# Antibody Fv replacements against archaeal Alba

The target was the archaeal DNA/RNA-binding protein Alba.

Target sequence (residues cited without a chain label): MAEVVESKEDENKKSGLQTIYVGTKPLIRYVMAAIALYLNERPNKLKIAARGRAISRAVDVAEVLRTLYLKGILDVEDVKIHTDRIEDKKSPGKTDRVSSMEILLRKKEEVLQRKQS

Starting Fv (VH and VL, each numbered sequentially): VH: EVQLQESGPSLVKPSQTLSLTCSVTGDSVSSGLWSWIRKFPGNKLEYMGYIFRRGSTYYHPSLKSRISITRDTSKNQHYLQLSSVTTEDTATYYCANGILAYWGEGTLVTVSA VL: DIVLTQSPATLSVTPGDSVSLSCRASQSNTVFGHWYQQKSHESPRLLIKYTNILESGIPSRFSGSGSGTDFTLSINSVETEDFGMYFCQQMGPDYSTFGGGTKLEIK

Here is the predicted structure of the unmutated complex.
Amino acid sequence: MAEVVESKEDENKKSGLQTIYVGTKPLIRYVMAAIALYLNERPNKLKIAARGRAISRAVDVAEVLRTLYLKGILDVEDVKIHTDRIEDKKSPGKTDRVSSMEILLRKKEEVLQRKQS
Amino acid sequence: EVQLQESGPSLVKPSQTLSLTCSVTGDSVSSGLWSWIRKFPGNKLEYMGYIFRRGSTYYHPSLKSRISITRDTSKNQHYLQLSSVTTEDTATYYCANGILAYWGEGTLVTVSA
Amino acid sequence: DIVLTQSPATLSVTPGDSVSLSCRASQSNTVFGHWYQQKSHESPRLLIKYTNILESGIPSRFSGSGSGTDFTLSINSVETEDFGMYFCQQMGPDYSTFGGGTKLEIK
């Protein structure tokens, strides 16, 4: 099932940090969502986040953006790992521990230089 | 530096399957997205489709019943197959990377009886 | 599907002129505005990506702009090497489409 992205995205817009939450969709869908977010909002930083088995896909998203689609534009600034508590889908009311990862992408210094289009 | 080169027959008969190879150096076909594009007489470009990480593919809707894009990671090649060709498939065929920054030299394929 | 309409179909100019080439999308999309040059007997060459980002190695006389459904490639002071075909492209979530092209030719 698709991740609940909109409410987290709204908070990130207010804070100036935009996040793509990677779940179970095909890899290319997250890549295109990240490209669209970058092009429409031109944020200085962009976060790719995932939990559990989706972490590998999040790394793929970040690397394809860095090395292909947004090559020369974004680079990986930081990677953070955590343990989160989430509701168990098969046992409602019970929480489970899951690994999570956040990958922070940042505009390269050349792109950050002030220039008017 | 990424380089791409198309190879395959230059003449194909109607109703046959057109098969082309793209050989890639300077990058791995298992990483990223790899595309096929064709240019018809009269300078019209058509994006045919791509193969992406883990082997997923996307095809132009008009070609979906006839096209197959595959790869061989051990040879660092990807392939185009287009079945049931007609003279309307006569075009120069290009392979390219997913952002179309690197293109092959192109190969003209003529479909003629 | 998104249809890209390029205009004019042919643009005849003298070297030194400044020109603009138009690309209009049939509907708004979230990823588009790539521009390519193709000279006779050559492969297409990426000029502008993502509406207004100049590809590395492309002369600064090329620039791109646009929003919504309307996109423009501008060439300041056309040089003799610039004559040829110009194509716009959009990238959708699943696949991409090209415009019909504009031929830039010497007057």
């Amino acid at each position: 099932m698709a991740e609940v992205v909109e409410s987290k995205e709204d908070e990130n817009k207010k804070s100036g940090l935009q996040t793509i939450y990677v779940g179970t969709k095909p890899l290319i869908r997250y890549v295109m969502a990240a490209i669209a977010l970058y092009l429409n909002e031109r944020p200085n930083k962009l976060k790719i986040a995932a939990r559990g088995r989706a972490i590998s896909r999040a790394v793929d998203v970040a690397e394809v953006l860095r090395t292909l689609y947004l090559k020369g534009i974004l680079d990986v600034e930081d990677v953070k790992i955590h343990t989160d508590r989430i509701e168990d889908k098969k046992s409602p009311g019970k929480t489970d521990r899951v690994s999570s990862m956040e990958i922070l992408l940042r505009k390269k210094e050349e792109v950050l230089q002030r220039k008017q289009s | 530096e990424v380089q791409l080169q198309e190879s395959g027959p230059s003449l194909v008969k109607p109703s046959q399957t057109l098969s082309l190879t793209c050989s890639v150096t300077g990058d791995s076909v298992s990483s990223g997205l790899w595309s096929w594009i064709r240019k018809f007489p009269g300078n019209k470009l058509e994006y045919m489709g791509y193969i992406f990480r883990r082997g997923s593919t996307y095809y132009h809707p008009s070609l979906k019943s006839r096209i197959s894009i595959t790869r061989d990671t051990s040879k660092n090649q990807h392939y185009l197959q287009l079945s049931s060709v007609t003279t309307e498939d006569t075009a120069t065929y290009y392979c390219a990377n997913g952002i179309l920054a690197y293109w092959g030299e192109g190969t003209l394929v003529t479909v003629s009886a | 599907d998104i249809v890209l309409t390029q205009s004019p179909a042919t643009l005849s100019v003298t070297p030194g002129d400044s020109v603009s080439l138009s690309c209009r999308a049939s509907q708004s999309n979230t990823v588009f505005g790539h521009w390519y040059q193709q000279k006779s007997h050559e492969s297409p060459r990426l000029l502008i990506k993502y509406t207004n980002i100049l590809e590395s190695g492309i002369p600064s006389r090329f620039s791109g702009s646009g929003s919504g459904t309307d996109f423009t490639l501008s060439i300041n002071s056309v040089e003799t090497e610039d004559f040829g075909m110009y194509f716009c492209q959009q990238m959708g979530p699943d696949y991409s489409t090209f415009g019909g092209g504009t031929k830039l030719e010497i007057k």

All structures and binding effects described here were inferred by computation, not observed in experiments.

## Candidate 1: VH Ile99Pro/VL Thr30Asp

VH Ile99 packed against Leu68 and Tyr69, and VL Thr30 grazed Ala36. In predicted binding, the pair was an improvement over the starting design and became the running best. VH Pro99 kept both contacts and VL Asp30 settled against Ala36, although VH Arg54 lost its hydrogen bond to Ser56. Proline may have stiffened CDR-H3 while preserving its nonpolar contacts.

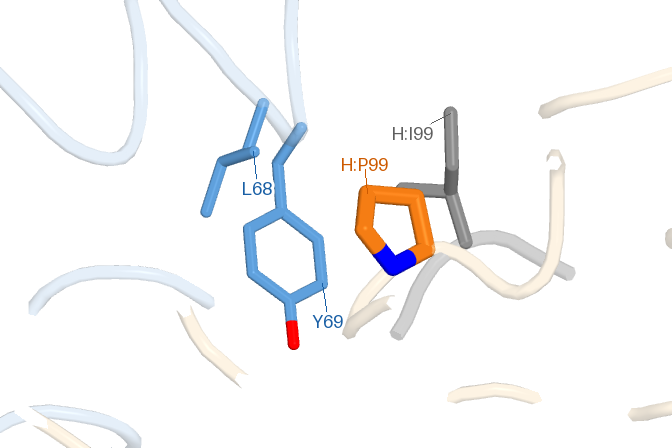
VH Ile99Pro beside Leu68 and Tyr69, with the old side chain gray, the new one orange and target residues blue. Dashes in these pictures mark polar contacts in a single prediction; the discussion ignores those that don't recur across predictions.

## Candidate 2: VL Asn29Val/Phe32Leu

VL Asn29 had no persistent contact, while VL Phe32 lay against Ile35, Ala36 and Leu39. The replacements rendered the modelled binder stickier and were kept. VL Val29 made no steady contact, and VL Leu32 packed against Met32 and Ile35. VL Asp30 gained a hydrogen bond to Asn40, and VL Val31 reached Leu39, suggesting that CDR-L1 fitted this helix better.

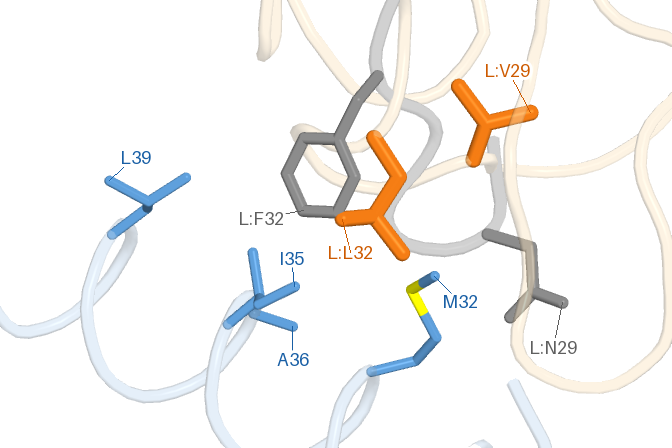
VL Asn29Val/Phe32Leu with Met32, Ile35, Ala36 and Leu39.

## Candidate 3: VL Tyr50Gln/Ser56Gly

VL Tyr50 covered Ile35 and Leu39 and hydrogen-bonded to the Tyr69 backbone; VL Ser56 brushed Gln116. Predicted affinity was far lower than that of the running best. No reliable binding arrangement emerged, plausibly because glutamine could not replace an aromatic ring on this hydrophobic patch.

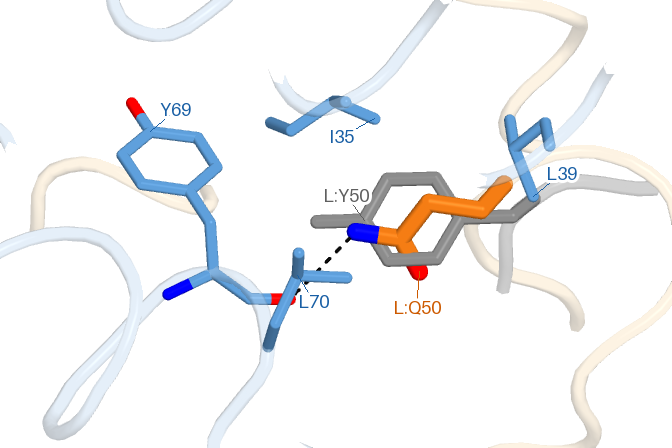
VL Tyr50Gln with Ile35, Leu39, Tyr69 and Leu70.

## Candidate 4: VH Tyr58Met/VL Asp30Phe

VH Tyr58 had no steady contact, and VL Asp30 hydrogen-bonded to Asn40. In computed binding, the pair was a large step backward. The binder shifted, with VL Phe30 only skimming Met32 and Ala36 and VH Met58 unengaged. Phenylalanine's bulk and inability to form the Asn40 bond were likely contributors.

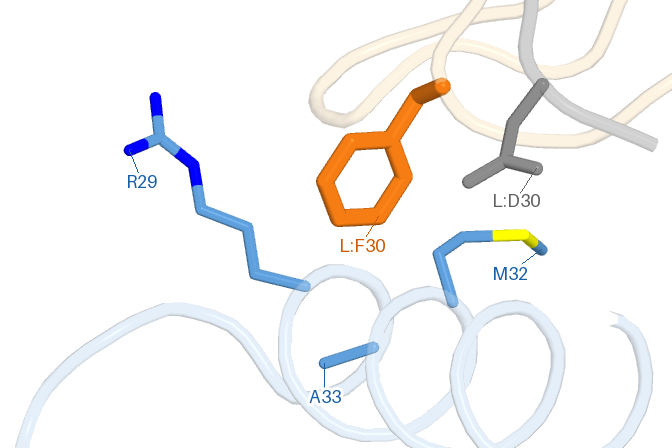
VL Asp30Phe near Arg29, Met32 and Ala33, with the old binder superimposed on the new pose.

## Candidate 5: VH Leu33Tyr/VL Asn52Thr

VH Leu33 lightly touched Ile28, Leu68 and Tyr69; VL Asn52 had no regular partner. The replacements left the binder much less sticky in the model. VH Tyr33 packed against all three and hydrogen-bonded to Tyr69, while VL Thr52 stayed free. However, VL Leu32 lost Ile35 and VL Tyr50 lost its backbone bond, so the larger ring may have unsettled the surrounding fit.

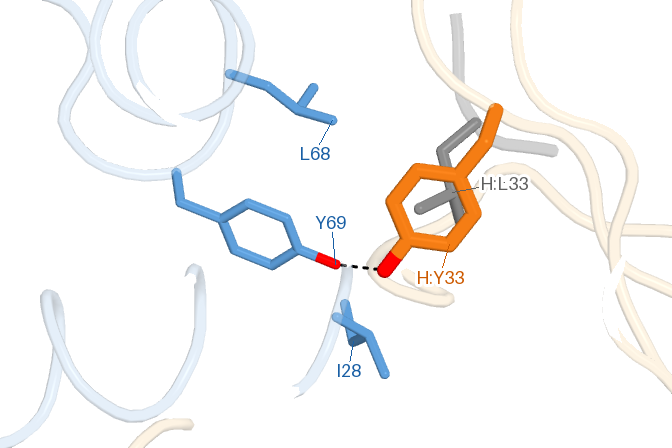
VH Leu33Tyr with Ile28, Leu68 and Tyr69.

## Candidate 6: VL Val31Lys/Met91Glu

VL Val31 rested on Leu39, and VL Met91 on Met32 and Tyr69. Expected affinity was higher, and this became the running best. VL Lys31 spanned Leu39 and Asn40, while VL Glu91 retained only Met32. VH Tyr50 gained a hydrogen bond to the Ile28 backbone, and VL Tyr50 lost its own to Tyr69. Lysine's long carbon chain and polar tip may have suited the mixed Leu39/Asn40 surface.

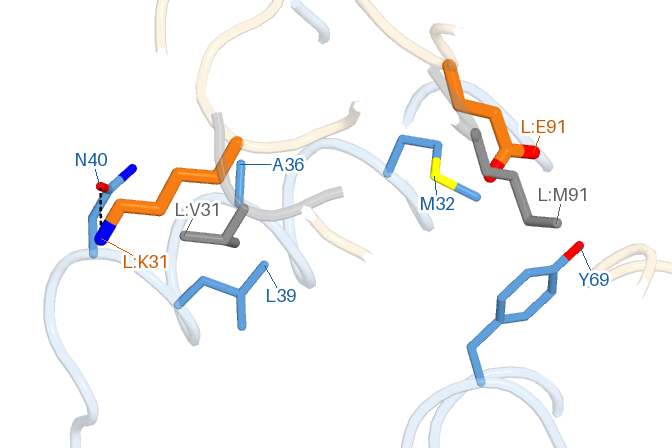
VL Val31Lys/Met91Glu with Met32, Ala36, Leu39, Asn40 and Tyr69.

## Candidate 7: VH Gly32Asn/VL Pro93Ala

VH Gly32 had no lasting contact, and VL Pro93 hydrogen-bonded to Arg29 through its backbone. In predicted binding, the pair was neither a clear gain nor a loss and was not kept. VH Asn32 reached Leu68 and VL Lys31 bonded to the Leu39 backbone, but VL Ala93 only grazed Arg29. These changes may have cancelled out.

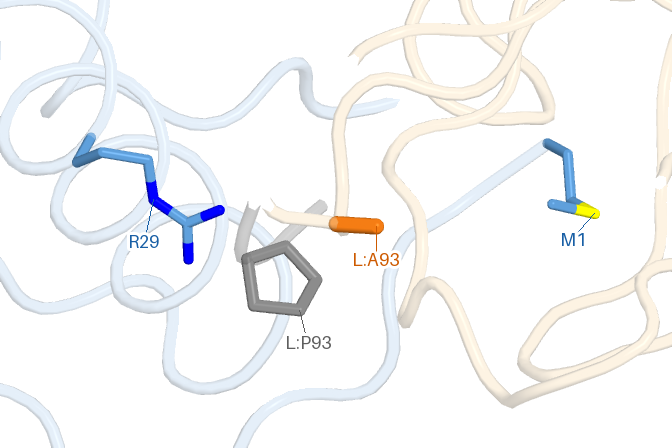
VL Pro93Ala with Met1 and Arg29.

## Candidate 8: VH Arg53Leu/VL Gly92Asn/Pro93Ala

VH Arg53, initially salt-bridged to Asp60, by now only brushed Asp60 and Glu63. VL Gly92 was unengaged, and VL Pro93 held its bond to Arg29. The replacements made the modelled binder stickier, and all were carried forward. VH Leu53 packed against Asp60 and Val64, VL Asn92 and VL Ala93 skimmed Arg29, and VL Asp94 gained Pro26. Nonpolar packing at Val64 may have been worth more than a loosely held charge, though no variant isolated it.

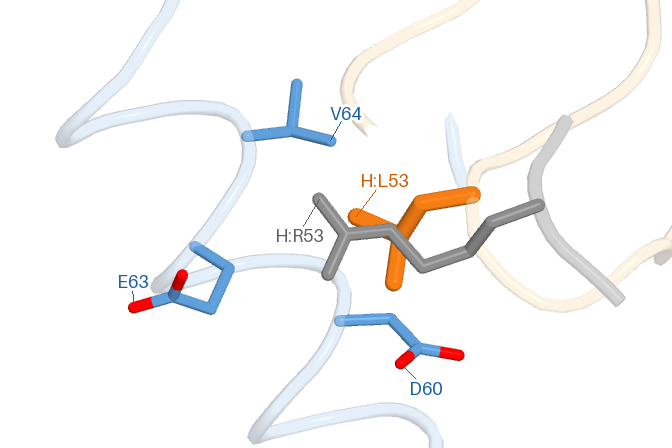
VH Arg53Leu with Asp60, Glu63 and Val64.

## Candidate 9: VH Tyr50Leu/Phe52Tyr

VH Tyr50 packed against Ile28 and bonded to its backbone; VH Phe52 contacted Leu27, Val31, Asp60 and Val64. Computed affinity was lower. VH Leu50 kept the packing without the bond, and VH Tyr52 retained only Leu27. The first site probably benefited from a hydroxyl, whereas the second, largely nonpolar, may have had no room for one.

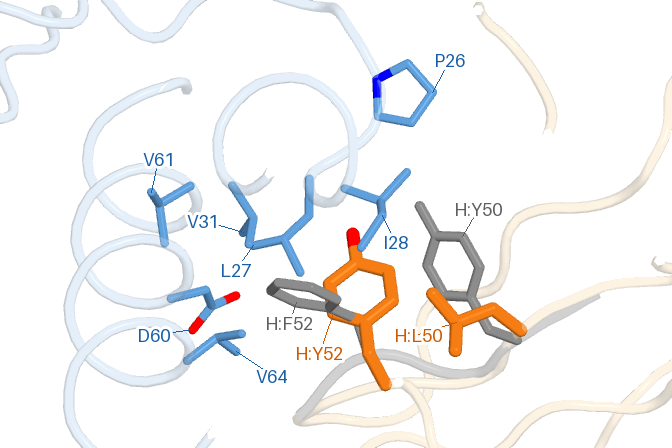
VH Tyr50Leu/Phe52Tyr with Leu27, Ile28, Val31, Asp60 and Val64.

## Candidate 10: VH Tyr50Val/VL Asp30Glu/Asp94Pro

VH Tyr50 held Ile28, VL Asp30 bonded to Asn40, and VL Asp94 touched Pro26 and formed a salt bridge with Arg29. In predicted binding, this was a step backward. VL Glu30 preserved its Asn40 bond, but VL Lys31 lost that residue, VH Val50 disengaged and VL Pro94 scarcely reached Arg29. Losing the Ile28 contacts and the salt bridge was the likely cost.

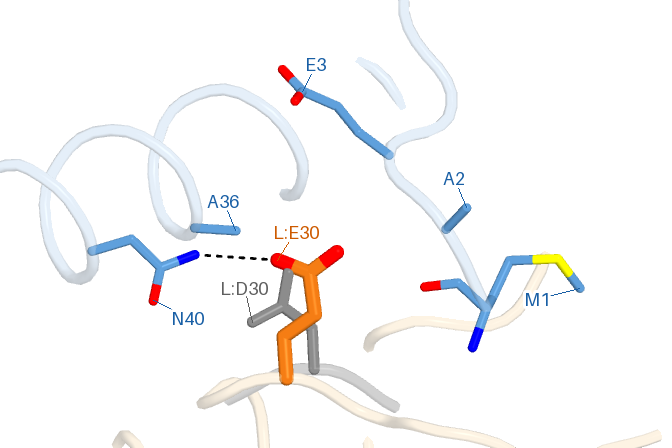
VL Asp30Glu with Ala36, Asn40 and target residues Met1 to Glu3.

## Candidate 11: VH Pro99Ile/VL Leu32Asp/Asn92Ser

VH Pro99 lay against Leu68 and Tyr69, VL Leu32 against Met32 and Ala36, and VL Asn92 grazed Arg29. The replacements were predicted to make the binder far less sticky. The complex could not be modelled with confidence. Because the starting design had accommodated VH Ile99, a charge against nonpolar Met32 and Ala36 was the stronger suspect.

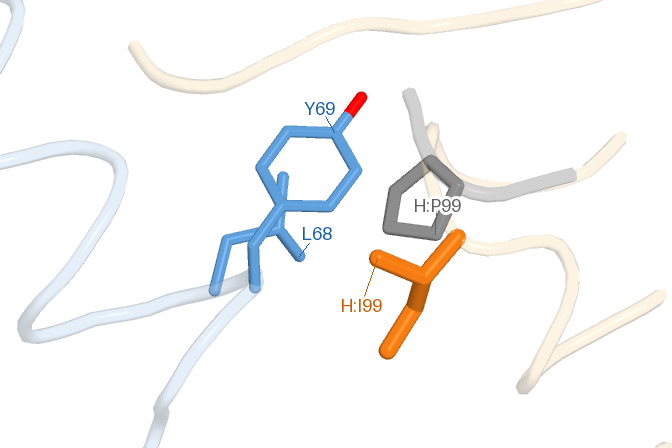
VH Pro99Ile with Leu68 and Tyr69.

## Candidate 12: VH Pro99Phe/VL Lys31Ser

VH Pro99 contacted Leu68 and Tyr69; VL Lys31 packed against Leu39 and Asn40 and bonded to the latter. Expected affinity was much lower. VH Phe99 kept both contacts, but VL Ser31 seemed too short to engage its partners. VH Tyr50 lost its backbone bond and VH Leu53 lost Val64, perhaps displaced by the bulkier CDR-H3.

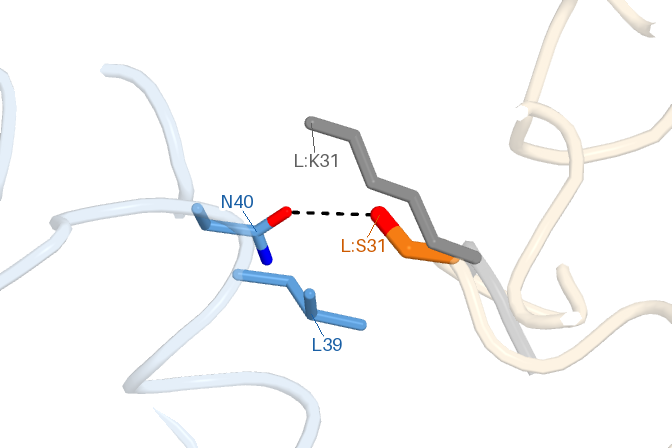
VL Lys31Ser with Leu39 and Asn40.

## Candidate 13: VH Leu33Phe/VL Tyr50Glu

VH Leu33 skimmed Ile28, Leu68 and Tyr69, and VL Tyr50 covered Ile35 and Leu39. In modelled binding, the pair was a major setback. VH Phe33 packed against Leu27, Ile28, Val31 and Tyr69, but VL Glu50 touched only Ala36, and VH Gly98 lost its backbone bond to Tyr69. Like glutamine, glutamate probably suited the Ile35/Leu39 patch poorly.

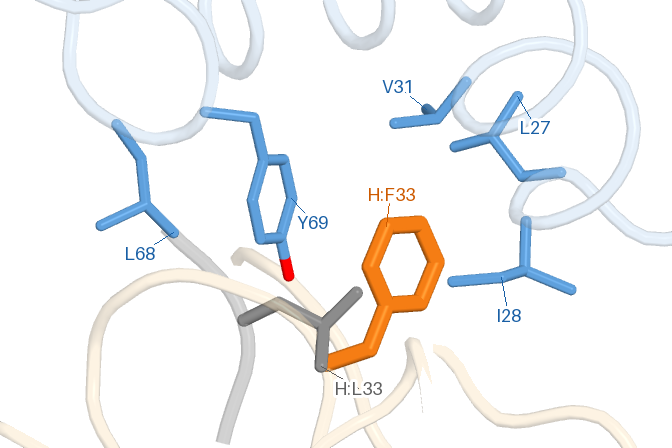
VH Leu33Phe with Leu27, Ile28, Val31, Leu68 and Tyr69.

## Candidate 14: VH Pro99Leu/VL Asp94Lys

VH Pro99 sat on Leu68 and Tyr69, while VL Asp94 touched Pro26 and paired with Arg29. The replacements left the binder far less sticky by computation. VH Leu99 kept only Tyr69, and VL Lys94 had no stable contact. Charge reversal plausibly turned attraction to Arg29 into repulsion.

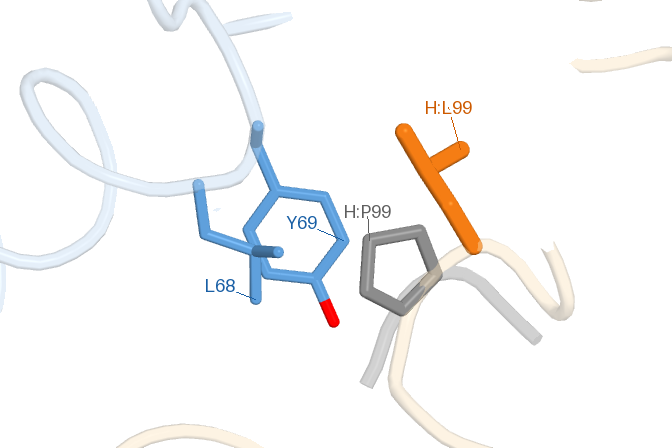
VH Pro99Leu with Leu68 and Tyr69.

## Candidate 15: VH Leu33Phe/Pro99Ile/VL Glu91Met

VH Leu33 brushed Ile28, Leu68 and Tyr69, VH Pro99 packed against the last two, and VL Glu91 against Met32. Predicted affinity was lower. VH Phe33 engaged Ile28, Val31 and Tyr69, and VL Met91 added Ile28, but VH Ile99 lost Leu68. CDR-H2 also lost packing at Asp60 and Val64, suggesting that added bulk had pushed it away.

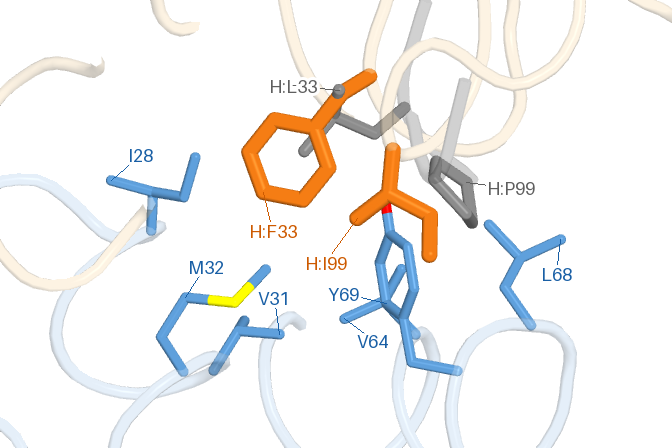
VH Leu33Phe/Pro99Ile with Ile28, Val31, Met32, Val64, Leu68 and Tyr69.

## Candidate 16: VH Tyr50Pro/VL Leu32Gly

VH Tyr50 held Ile28 by packing and a hydrogen bond, and VL Leu32 contacted Met32 and Ala36. In computed binding, the pair was a large step backward. Neither new residue kept a steady contact, and VH Phe52 lost Asp60 and Val64. Both were probably too short to reach the target.

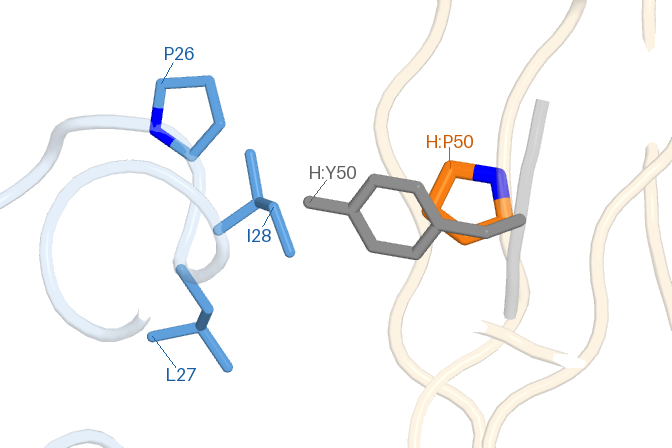
VH Tyr50Pro with Pro26, Leu27 and Ile28.

## Final design and target preferences

Candidate 8 was the best overall, with a confidently modelled interface and far better predicted binding than the start. It carried VH Arg53Leu/Ile99Pro and VL Asn29Val/Thr30Asp/Val31Lys/Phe32Leu/Met91Glu/Gly92Asn/Pro93Ala.

Final sequence: VH: EVQLQESGPSLVKPSQTLSLTCSVTGDSVSSGLWSWIRKFPGNKLEYMGYIFLRGSTYYHPSLKSRISITRDTSKNQHYLQLSSVTTEDTATYYCANGPLAYWGEGTLVTVSA VL: DIVLTQSPATLSVTPGDSVSLSCRASQSVDKLGHWYQQKSHESPRLLIKYTNILESGIPSRFSGSGSGTDFTLSINSVETEDFGMYFCQQENADYSTFGGGTKLEIK

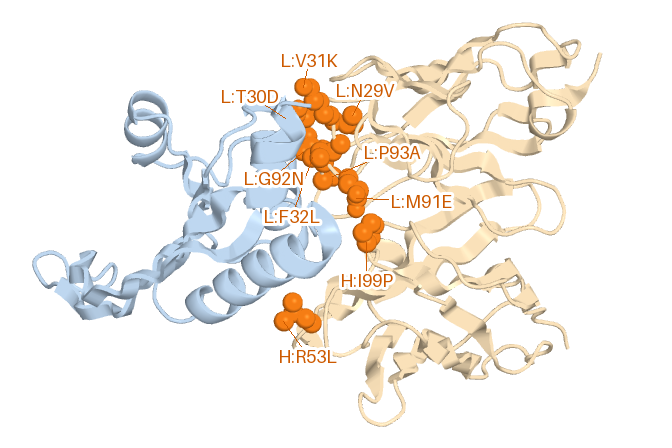
The final complex, with the target pale blue, the binder pale orange and side chains differing from the start as orange spheres.

Because replacements came in groups, individual preferences remained inferences. On the target's nonpolar helical surface, the predictions favored VH Tyr50 at Ile28, VH Phe52 and VH Leu53 around Val64, and compact VH Pro99 at Leu68/Tyr69. They likewise favored VL Leu32 at Met32/Ala36 and aromatic VL Tyr50 at Ile35/Leu39. Polar contacts flanked this core: VL Asp30 and the long VL Lys31 at Asn40, acidic VL Asp94 at Arg29, and basic VH Arg54 at Ser56/Asp60.

The predictions disfavored aromatic bulk at VH 33, VH 99 or VL 30, shorter side chains at VH 50 or VL 31, glutamine or glutamate at VL 50, aspartate or glycine at VL 32, and loss of the negative charge at VL 94. Overall, they favored preserving the fit across both chains over adding contacts at one site.